How does a binder hold a surface where oily side chains lie among charged ones? This site on a nucleotidyltransferase family protein from Mycoplasmatota poses that problem: covering its nonpolar groups can also strip water from neighboring charges. Our binder is a nanobody. All structures and binding effects here are computed, and none is measured.

Target: MNNVMINTIEKVGKALNESKIRWAIGGSVLLQAAGFAVEPNDLDIIFETRDAEEALEVFEAIGAKHASDPSYHYQSYSFTEMMVGSVEVDLMAGLKIIKDRTPYQYPFDETTPIDLRVIGDVTVPFMSLDDWLVLYFLMPGKVWKAKLIADQFKKTGATHPGRIDQLIHLMGIDLEKAEAIRELLK

Starting nanobody: DVQLVESGGGLVQPGGSLRLSCAASGDNLSHGVMGWYRQAPGKQRELVATIDAFGITNYADSVKGRFTISRDNAKNTVYLQMNSLRPEDTAVYYCNAITAGRSFKFRDYWGQGTLVTVSS

Co-folded model of the target and the binder:
């Protein structure tokens, strides 16, 4: 992880930890933190849907600027691109993924498994590889990242045993897709 | 409720070694940050070492190269191997754990401490 990303995570994490907002890092930064050979372009941060406005206020207070026109909020979720220095940060208040014309809502709440890491002087909550295996499976063009995680789990076991099945149930993933996800883990 | 119990402290001569253990009960702490802090008489508590959920370690400059933190997730236990001990390492050593919750409410747990005395 390069110094620019580390410094950005410290700045953002300090501000978010001082707020009342539940937050976590996901996406390619999570993969890199877990030892996968990926180079993140963006910092993906998830929030609870109800915290979307407060999250924007936290980022604006530390000098973040919108990287594009304000994103459209889609009922129960939002996606906003902001710049913190030279790093693009994707603010995801809730997360909805469309696969095969079916919307899948990712539940982010106090039951979501979190892995903690210290980055600089800041304790940083990460989403689990278990959840991102499922999310990448659903994302168009990202199944190869789900397979990367699955291949590691064949060697090490799941980071949060039982979570993938729980998330499949919580997100209402149909039996055909559920079987495909489990097939990656065989 | 989470409980942290330290052991392995004692009296040792300069240049000697000790291994501290911290056994956790009441919750699985493998997904949190565990660490060791110390407090010498008349001084503030200071960080010694941490190990996070990804296995990444961090050390105070004063102990780097001499102390090694490690974790056994199956036993829910964290260790501090202390080598090349010096009189200035004399302190009460405390185990610490930070667990995930809502982002504004990390849970912070402390052990009762174990005394390490380095003296001739």
């Amino acid at each position: 992880m390069n110094n620019v990303m580390i410094n950005t995570i410290e700045k953002v994490g300090k501000a978010l930890n001082e707020s009342k907002i539940r937050w976590a890092i996901g996406g390619s930064v999570l993969l890199q933190a877990a030892g996968f050979a990926v180079e993140p372009n963006d910092l993906d941060i998830i929030f609870e849907t109800r915290d979307a406005e407060e999250a924007l206020e936290v980022f604006e207070a530390i000098g973040a600027k919108h990287a594009s026109d304000p994103s459209y909020h889609y009922q129960s979720y939002s996606f906003t691109e902001m710049m913190v220095g030279s790093v693009e940060v994707d603010l995801m208040a809730g997360l909805k993924i469309i696969k095969d014309r079916t919307p899948y809502q990712y539940p982010f709440d106090e039951t979501t498994p979190i892995d903690l890491r210290v980055i600089g002087d800041v304790t940083v909550p990460f989403m689990s590889l278990d959840d991102w295996l499922v999310l990448y499976f659903l994302m168009p063009g990202k199944v190869w990242k789900a397979k990367l995680i699955a291949d590691q789990f064949k060697k090490t076991g799941a980071t949060h045993p039982g979570r993938i099945d729980q998330l499949i149930h919580l997100m209402g993933i149909d039996l055909e897709k559920a079987e495909a996800i489990r097939e990656l883990l065989k | 409720d989470v409980q942290l119990v330290e052991s392995g402290g004692g009296l040792v001569q300069p240049g000697g070694s000790l291994r501290l253990s911290c056994a956790a009960s009441g919750d699985n702490l493998s997904h949190g940050v565990m660490g060791w802090y110390r407090q010498a008489p008349g001084k503030q508590r200071e960080l010694v070492a941490t190990i996070d959920a990804f296995g990444i370690t961090n050390y105070a400059d004063s102990v780097k190269g001499r102390f090694t933190i490690s974790r056994d997730n199956a036993k829910n236990t964290v260790y501090l191997q202390m080598n090349s001990l010096r009189p200035e390492d004399t302190a009460v050593y405390y185990c610490n754990a930070i667990t995930a919750g809502r982002s504004f409410k990390f849970r912070d747990y402390w052990g009762q401490g174990t005394l390490v005395t380095v003296s001739s």

Numbering is sequential along each chain, without an antibody scheme. The binder's loops, CDR1, CDR2 and CDR3, gather around a target strand carrying Asp115, Leu116 and Arg117. Each mutant is made from, and compared with, the best design so far, called the baseline.

## Mutant 1

Do F54L, T99V, S103G and F104P hurt binding?

Prediction: Yes, badly. In CDR2, the binder's Phe54 rests against target Leu30, Ala33, Ala34, Asp115, Arg117 and Phe126, while leucine keeps only Ala34. That loss is a plausible cause, although the new glycine and proline may also disturb CDR3.

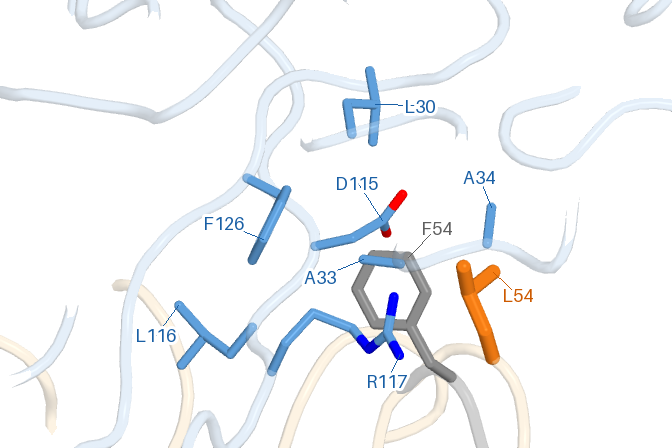
F54L is shown near target Leu30, Ala34 and Phe126, with the old side chain gray, the new one orange and target residues blue. Here and below, any dashes link polar atoms that lie close in one sampled model; the discussion ignores those that don't recur across predictions.

## Mutant 2

Is binding lost with G32A, A53L, G101D and F106Y?

Prediction: Yes, it declines steeply, and no reliable bound arrangement emerges. In the baseline, binder Ala53 forms a backbone hydrogen bond with target Leu116, and binder Phe106 lies against target Asn17, Leu116, Thr123 and Pro125. Extra bulk or a hydroxyl may fit poorly there, but no mutation is isolated.

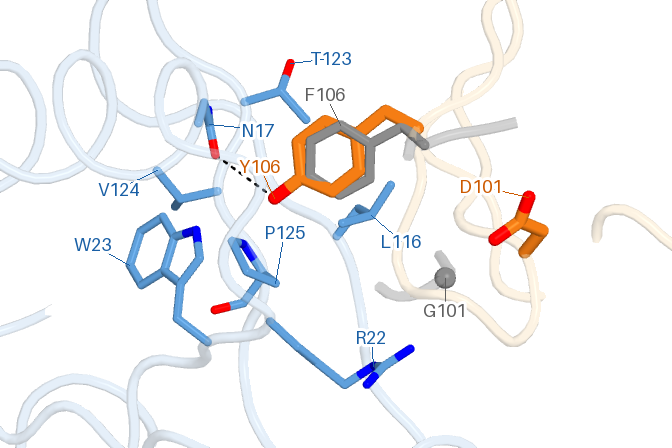
F106Y and G101D appear with target Asn17, Arg22, Leu116 and Pro125.

## Mutant 3

Would you say F54L, I56Y, G101Q and F104I push affinity up or down?

Prediction: Far down. The binder's Tyr56 gains packing on target Arg117, but its Leu54 misses target Leu30, Arg117 and Phe126. In CDR3, Ala100 also leaves target Ile114. The losses seem to outweigh the gain.

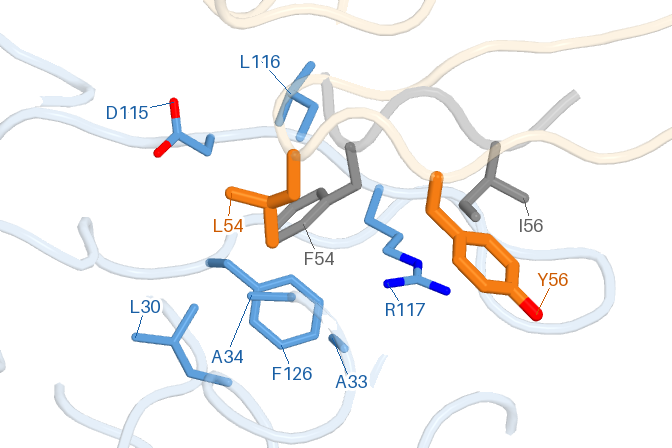
F54L and I56Y appear with target Ala33, Ala34, Asp115 and Arg117.

## Mutant 4

Do A53N, S103V, F104M and F106L hurt binding?

Prediction: Yes, severely, leaving the binder's placement uncertain. The mutations enlarge the small residue beside target Asp115 and remove the CDR3 rings that touch target Lys20 and Leu116. Their separate effects are unknown.

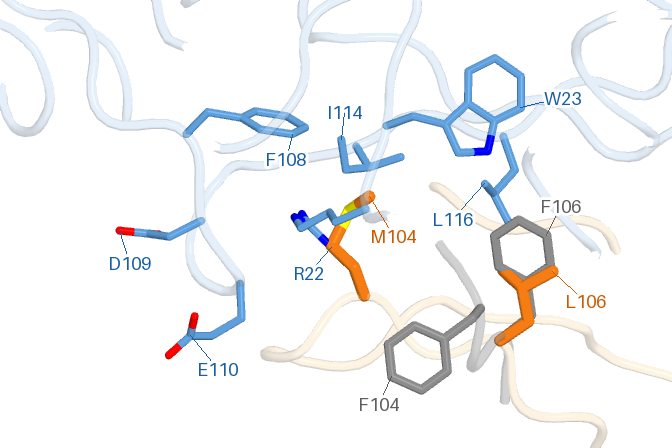
F104M and F106L are overlaid on the baseline pose near target Arg22, Trp23 and Leu116.

## Mutant 5

Is binding lost with F54Y?

Prediction: Yes, it declines. Tyrosine keeps most of the old ring's partners but loses target Phe126, perhaps because its hydroxyl suits that nonpolar neighborhood poorly. CDR3 adjusts too: its Phe104 gains target Phe108 and Ile114, while its Phe106 loses target Pro125.

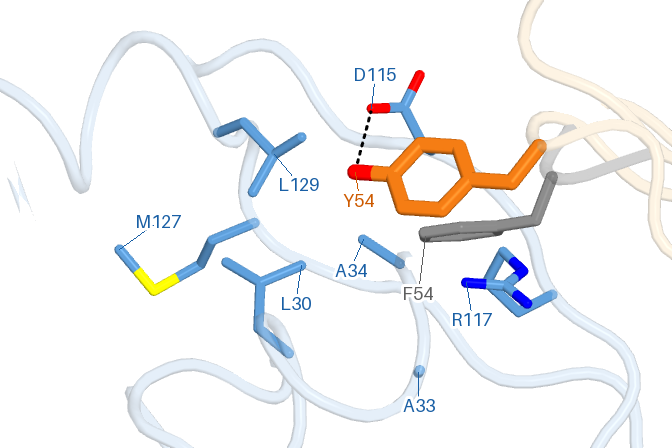
F54Y appears with target Leu30, Ala33, Ala34 and Arg117.

## Mutant 6

Which way do you expect G32E, F54L, A100V and F104R to move affinity?

Prediction: Sharply down, with no dependable complex to inspect. New charges replace a glycine near target Leu116 and a ring on target Lys20. Arginine could repel that lysine, though removing the binder's Phe54 ring may matter as well.

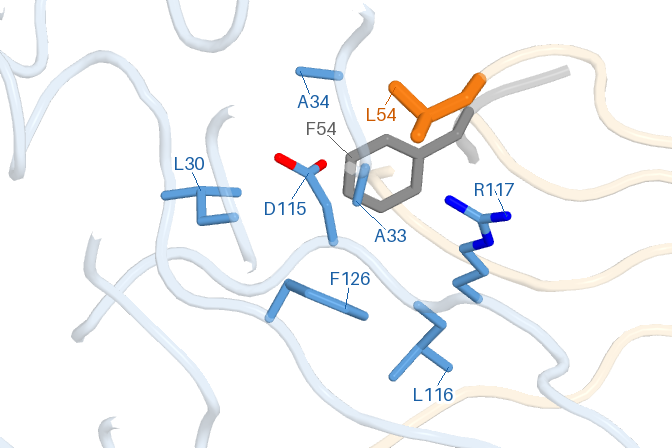
F54L is overlaid on the baseline pose near target Leu30, Ala34 and Phe126.

## Mutant 7

Do V33I, F54S, I56A and G101S hurt binding?

Prediction: Yes, greatly, and the binder finds no convincing position. Serine and alanine leave CDR2 much less nonpolar surface to offer around target Ala34 and Arg117, which is one possible explanation.

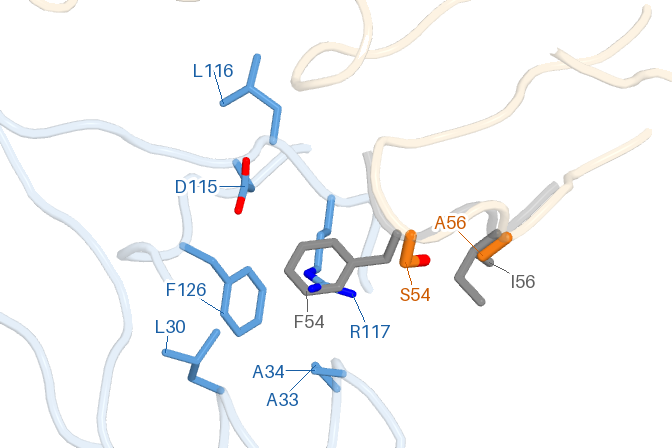
F54S and I56A appear with target Ala34, Asp115 and Arg117.

## Mutant 8

Is binding lost with V33L, D52S, F54V and F106L?

Prediction: No, it is gained, and this mutant becomes the baseline. The pose shifts. Where binder Asp52 leans on target Arg117, Ser52 instead hydrogen-bonds to target Asp115, as does the backbone of binder Ala53. Removing a negative charge may let CDR2 approach that carboxylate.

The binder's Val54 now meets target Asp115 and Thr159, and its Leu33 covers target Leu116 and Arg117. Its Leu106 retains target Leu116 and Thr123, and its Ile98 also reaches that threonine. Meanwhile, binder His31 gives up hydrogen bonds to target Asp115 and Leu116. The credit belongs to the combination.

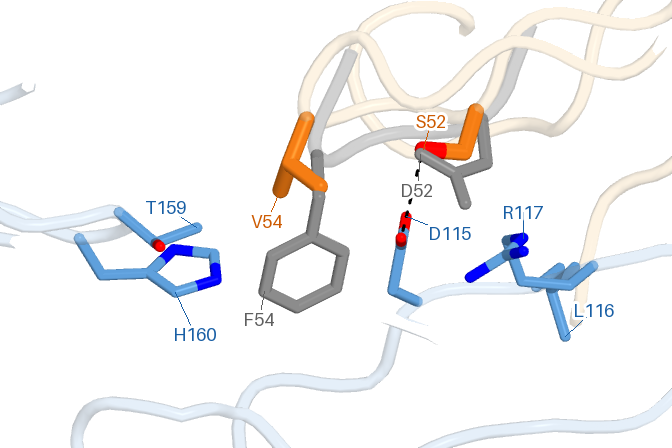
F54V and D52S appear near target Asp115, Arg117 and Thr159, with the old binder overlaid on the new pose.

## Mutant 9

In your view, do T99L, S103T, F104N and L106H push affinity up or down?

Prediction: Down. In the new baseline, binder Phe104 nestles against target Arg22, Trp23, Ile114 and Pro125. Asparagine trades this for a hydrogen bond to the backbone of target Ile21, while binder His106 loses target Thr123. The new bond probably cannot repay the lost packing.

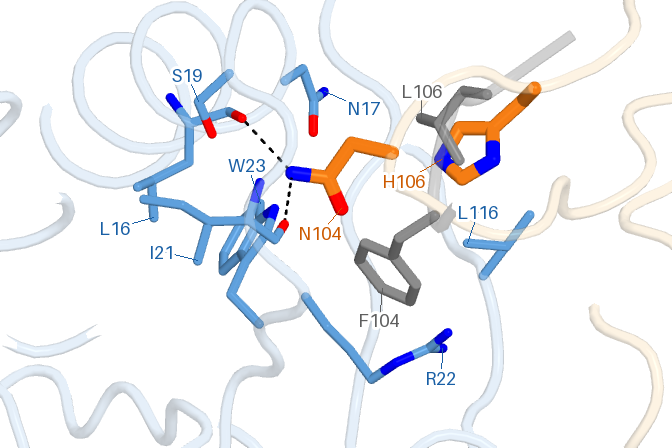
F104N and L106H appear with target Ile21, Arg22, Trp23 and Leu116.

## Mutant 10

Does I98F hurt binding?

Prediction: Yes, greatly. Ile98 of CDR3 sits against target Thr123, and with phenylalanine there is no trustworthy pose. The longer, rigid ring may not fit where the branched chain does.

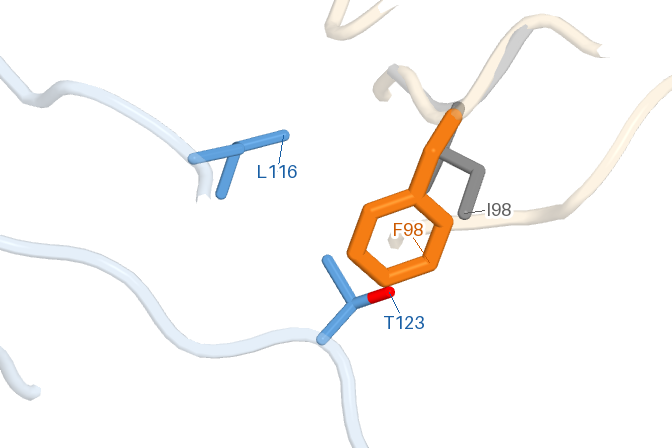
I98F is overlaid on the baseline pose beside target Leu116 and Thr123.

## Mutant 11

Is binding lost with L33Y, A53Y, F104R and L106Y?

Prediction: Yes, it falls heavily, and the complex is unresolved. Bulky tyrosines replace smaller residues facing target Asp115, Leu116 and Arg117, while a positive charge replaces the ring beside target Arg22. Crowding and repulsion are both plausible.

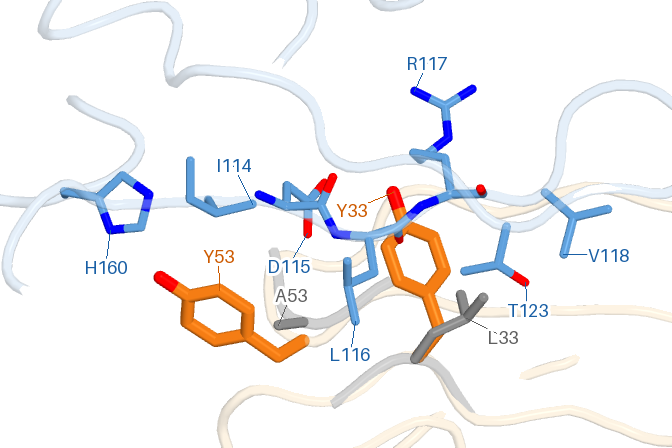
L33Y and A53Y are overlaid on the baseline pose near target Asp115, Leu116 and Arg117.

## Mutant 12

Would you expect I98P to raise or lower affinity?

Prediction: Lower it, by a lot, with no credible placement. Proline could lose the packing on target Thr123, and it also constrains the backbone and removes its amide hydrogen. Together with I98F, this suggests that the position needs a particular shape as well as nonpolar character.

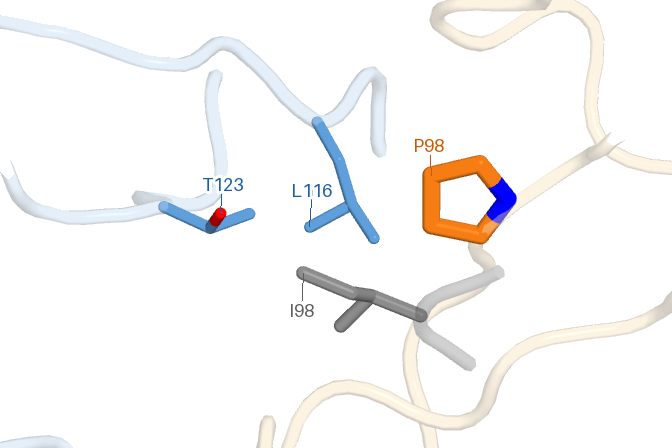
I98P appears with target Leu116 and Thr123.

## Mutant 13

Does A100W hurt binding?

Prediction: Yes, it does. Binder Ala100 only grazes target Leu116, whereas tryptophan presses on both Leu116 and Pro125. However, binder Phe104 loses target Trp23 and Pro125, and binder Arg102 loses its backbone hydrogen bond to target Arg22. The large ring appears to gain contacts at its neighbors' expense.

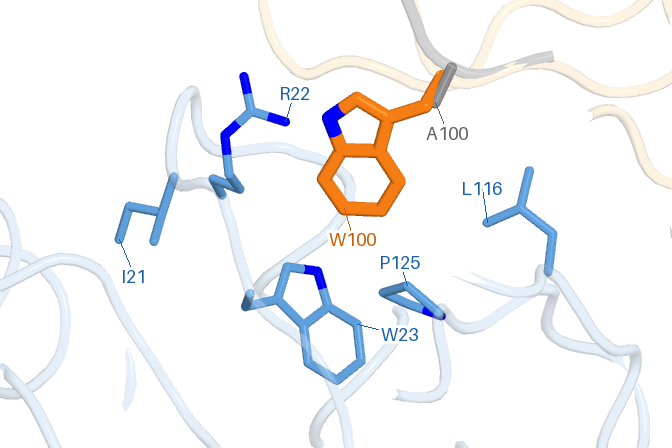
A100W appears with target Arg22, Trp23, Leu116 and Pro125.

## Mutant 14

Is binding lost with V54T, S103N, F104L and L106I?

Prediction: Yes, it drops sharply. Binder Thr54 adds a hydrogen bond to target Asp115, but in CDR3, Leu104 keeps only target Arg22 and Ile106 has no stable partner. Even conservative replacements seem able to undo this loop's fit.

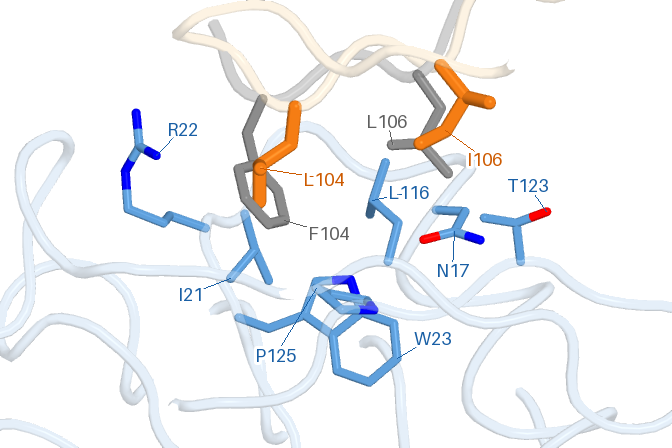
F104L and L106I appear with target Arg22, Trp23, Leu116 and Thr123.

## Mutant 15

What is your guess for I56F: affinity up or down?

Prediction: Up, and the mutation joins the baseline. Phe56 in CDR2 keeps isoleucine's contact with target Arg117 and also reaches target Ala34, on a helix. Binder Val54 gains a backbone hydrogen bond to target Asp115, so the ring may help seat the loop while extending its packing.

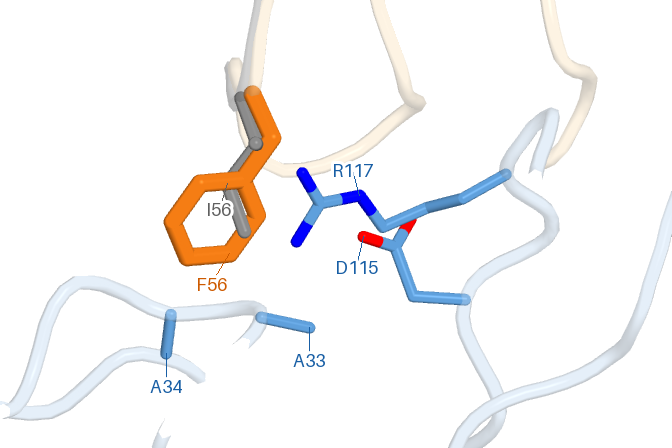
I56F appears with target Ala33, Ala34, Asp115 and Arg117.

## Mutant 16

Do L33M, A53N, F104Y and L106D hurt binding?

Prediction: Yes, severely, and the binder cannot be placed reliably. Aspartate replaces the leucine against target Leu116 and Thr123, where burying a charge would probably be costly. The other mutations may contribute.

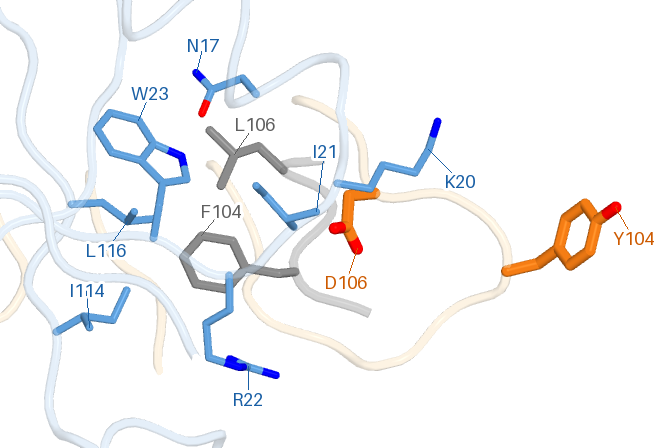
F104Y and L106D are overlaid on the baseline pose near target Arg22, Trp23 and Leu116.

## What the target wants

The best design overall is mutant 15, which carries V33L, D52S, F54V, I56F and F106L and is predicted to bind better than the starting nanobody.

Final nanobody: DVQLVESGGGLVQPGGSLRLSCAASGDNLSHGLMGWYRQAPGKQRELVATISAVGFTNYADSVKGRFTISRDNAKNTVYLQMNSLRPEDTAVYYCNAITAGRSFKLRDYWGQGTLVTVSS

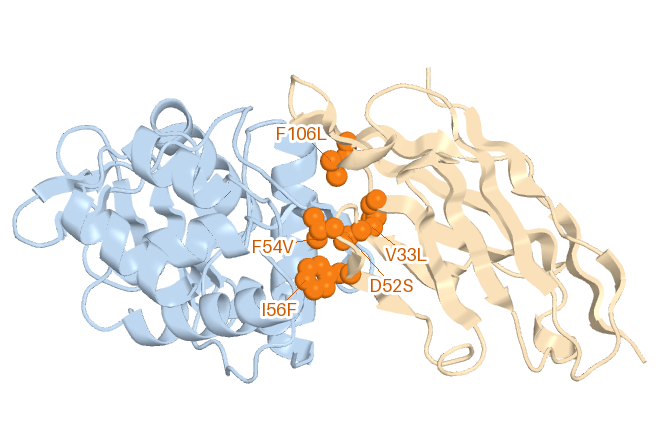
The final complex shows the target in pale blue and the binder in pale orange, with side chains that differ from the start as orange spheres.

The predictions favor a CDR2 that meets target Asp115 with small, neutral residues: Ser52 supplies a hydrogen bond, and Ala53 and Val54 add others through the backbone. Next to them, an aromatic Phe56 spans target Ala34 and Arg117. Aliphatic side chains cover the target's strands, with binder Leu33 on Leu116 and Arg117, binder Ile98 on Thr123, and binder Leu106 on Leu116 and Thr123. CDR3 also places its Phe104 ring against target Arg22, Trp23, Ile114 and Pro125, supported by its Arg102 backbone bond to target Arg22 and its Lys105 contact with target Lys20.

In this pose, the predictions argue against phenylalanine or proline at binder position 98 and tryptophan at 100. Less directly, because those mutations come in groups, they discourage bulk at 53 and polar or charged residues at 104 and 106. They favor adding contacts only where the existing packing survives.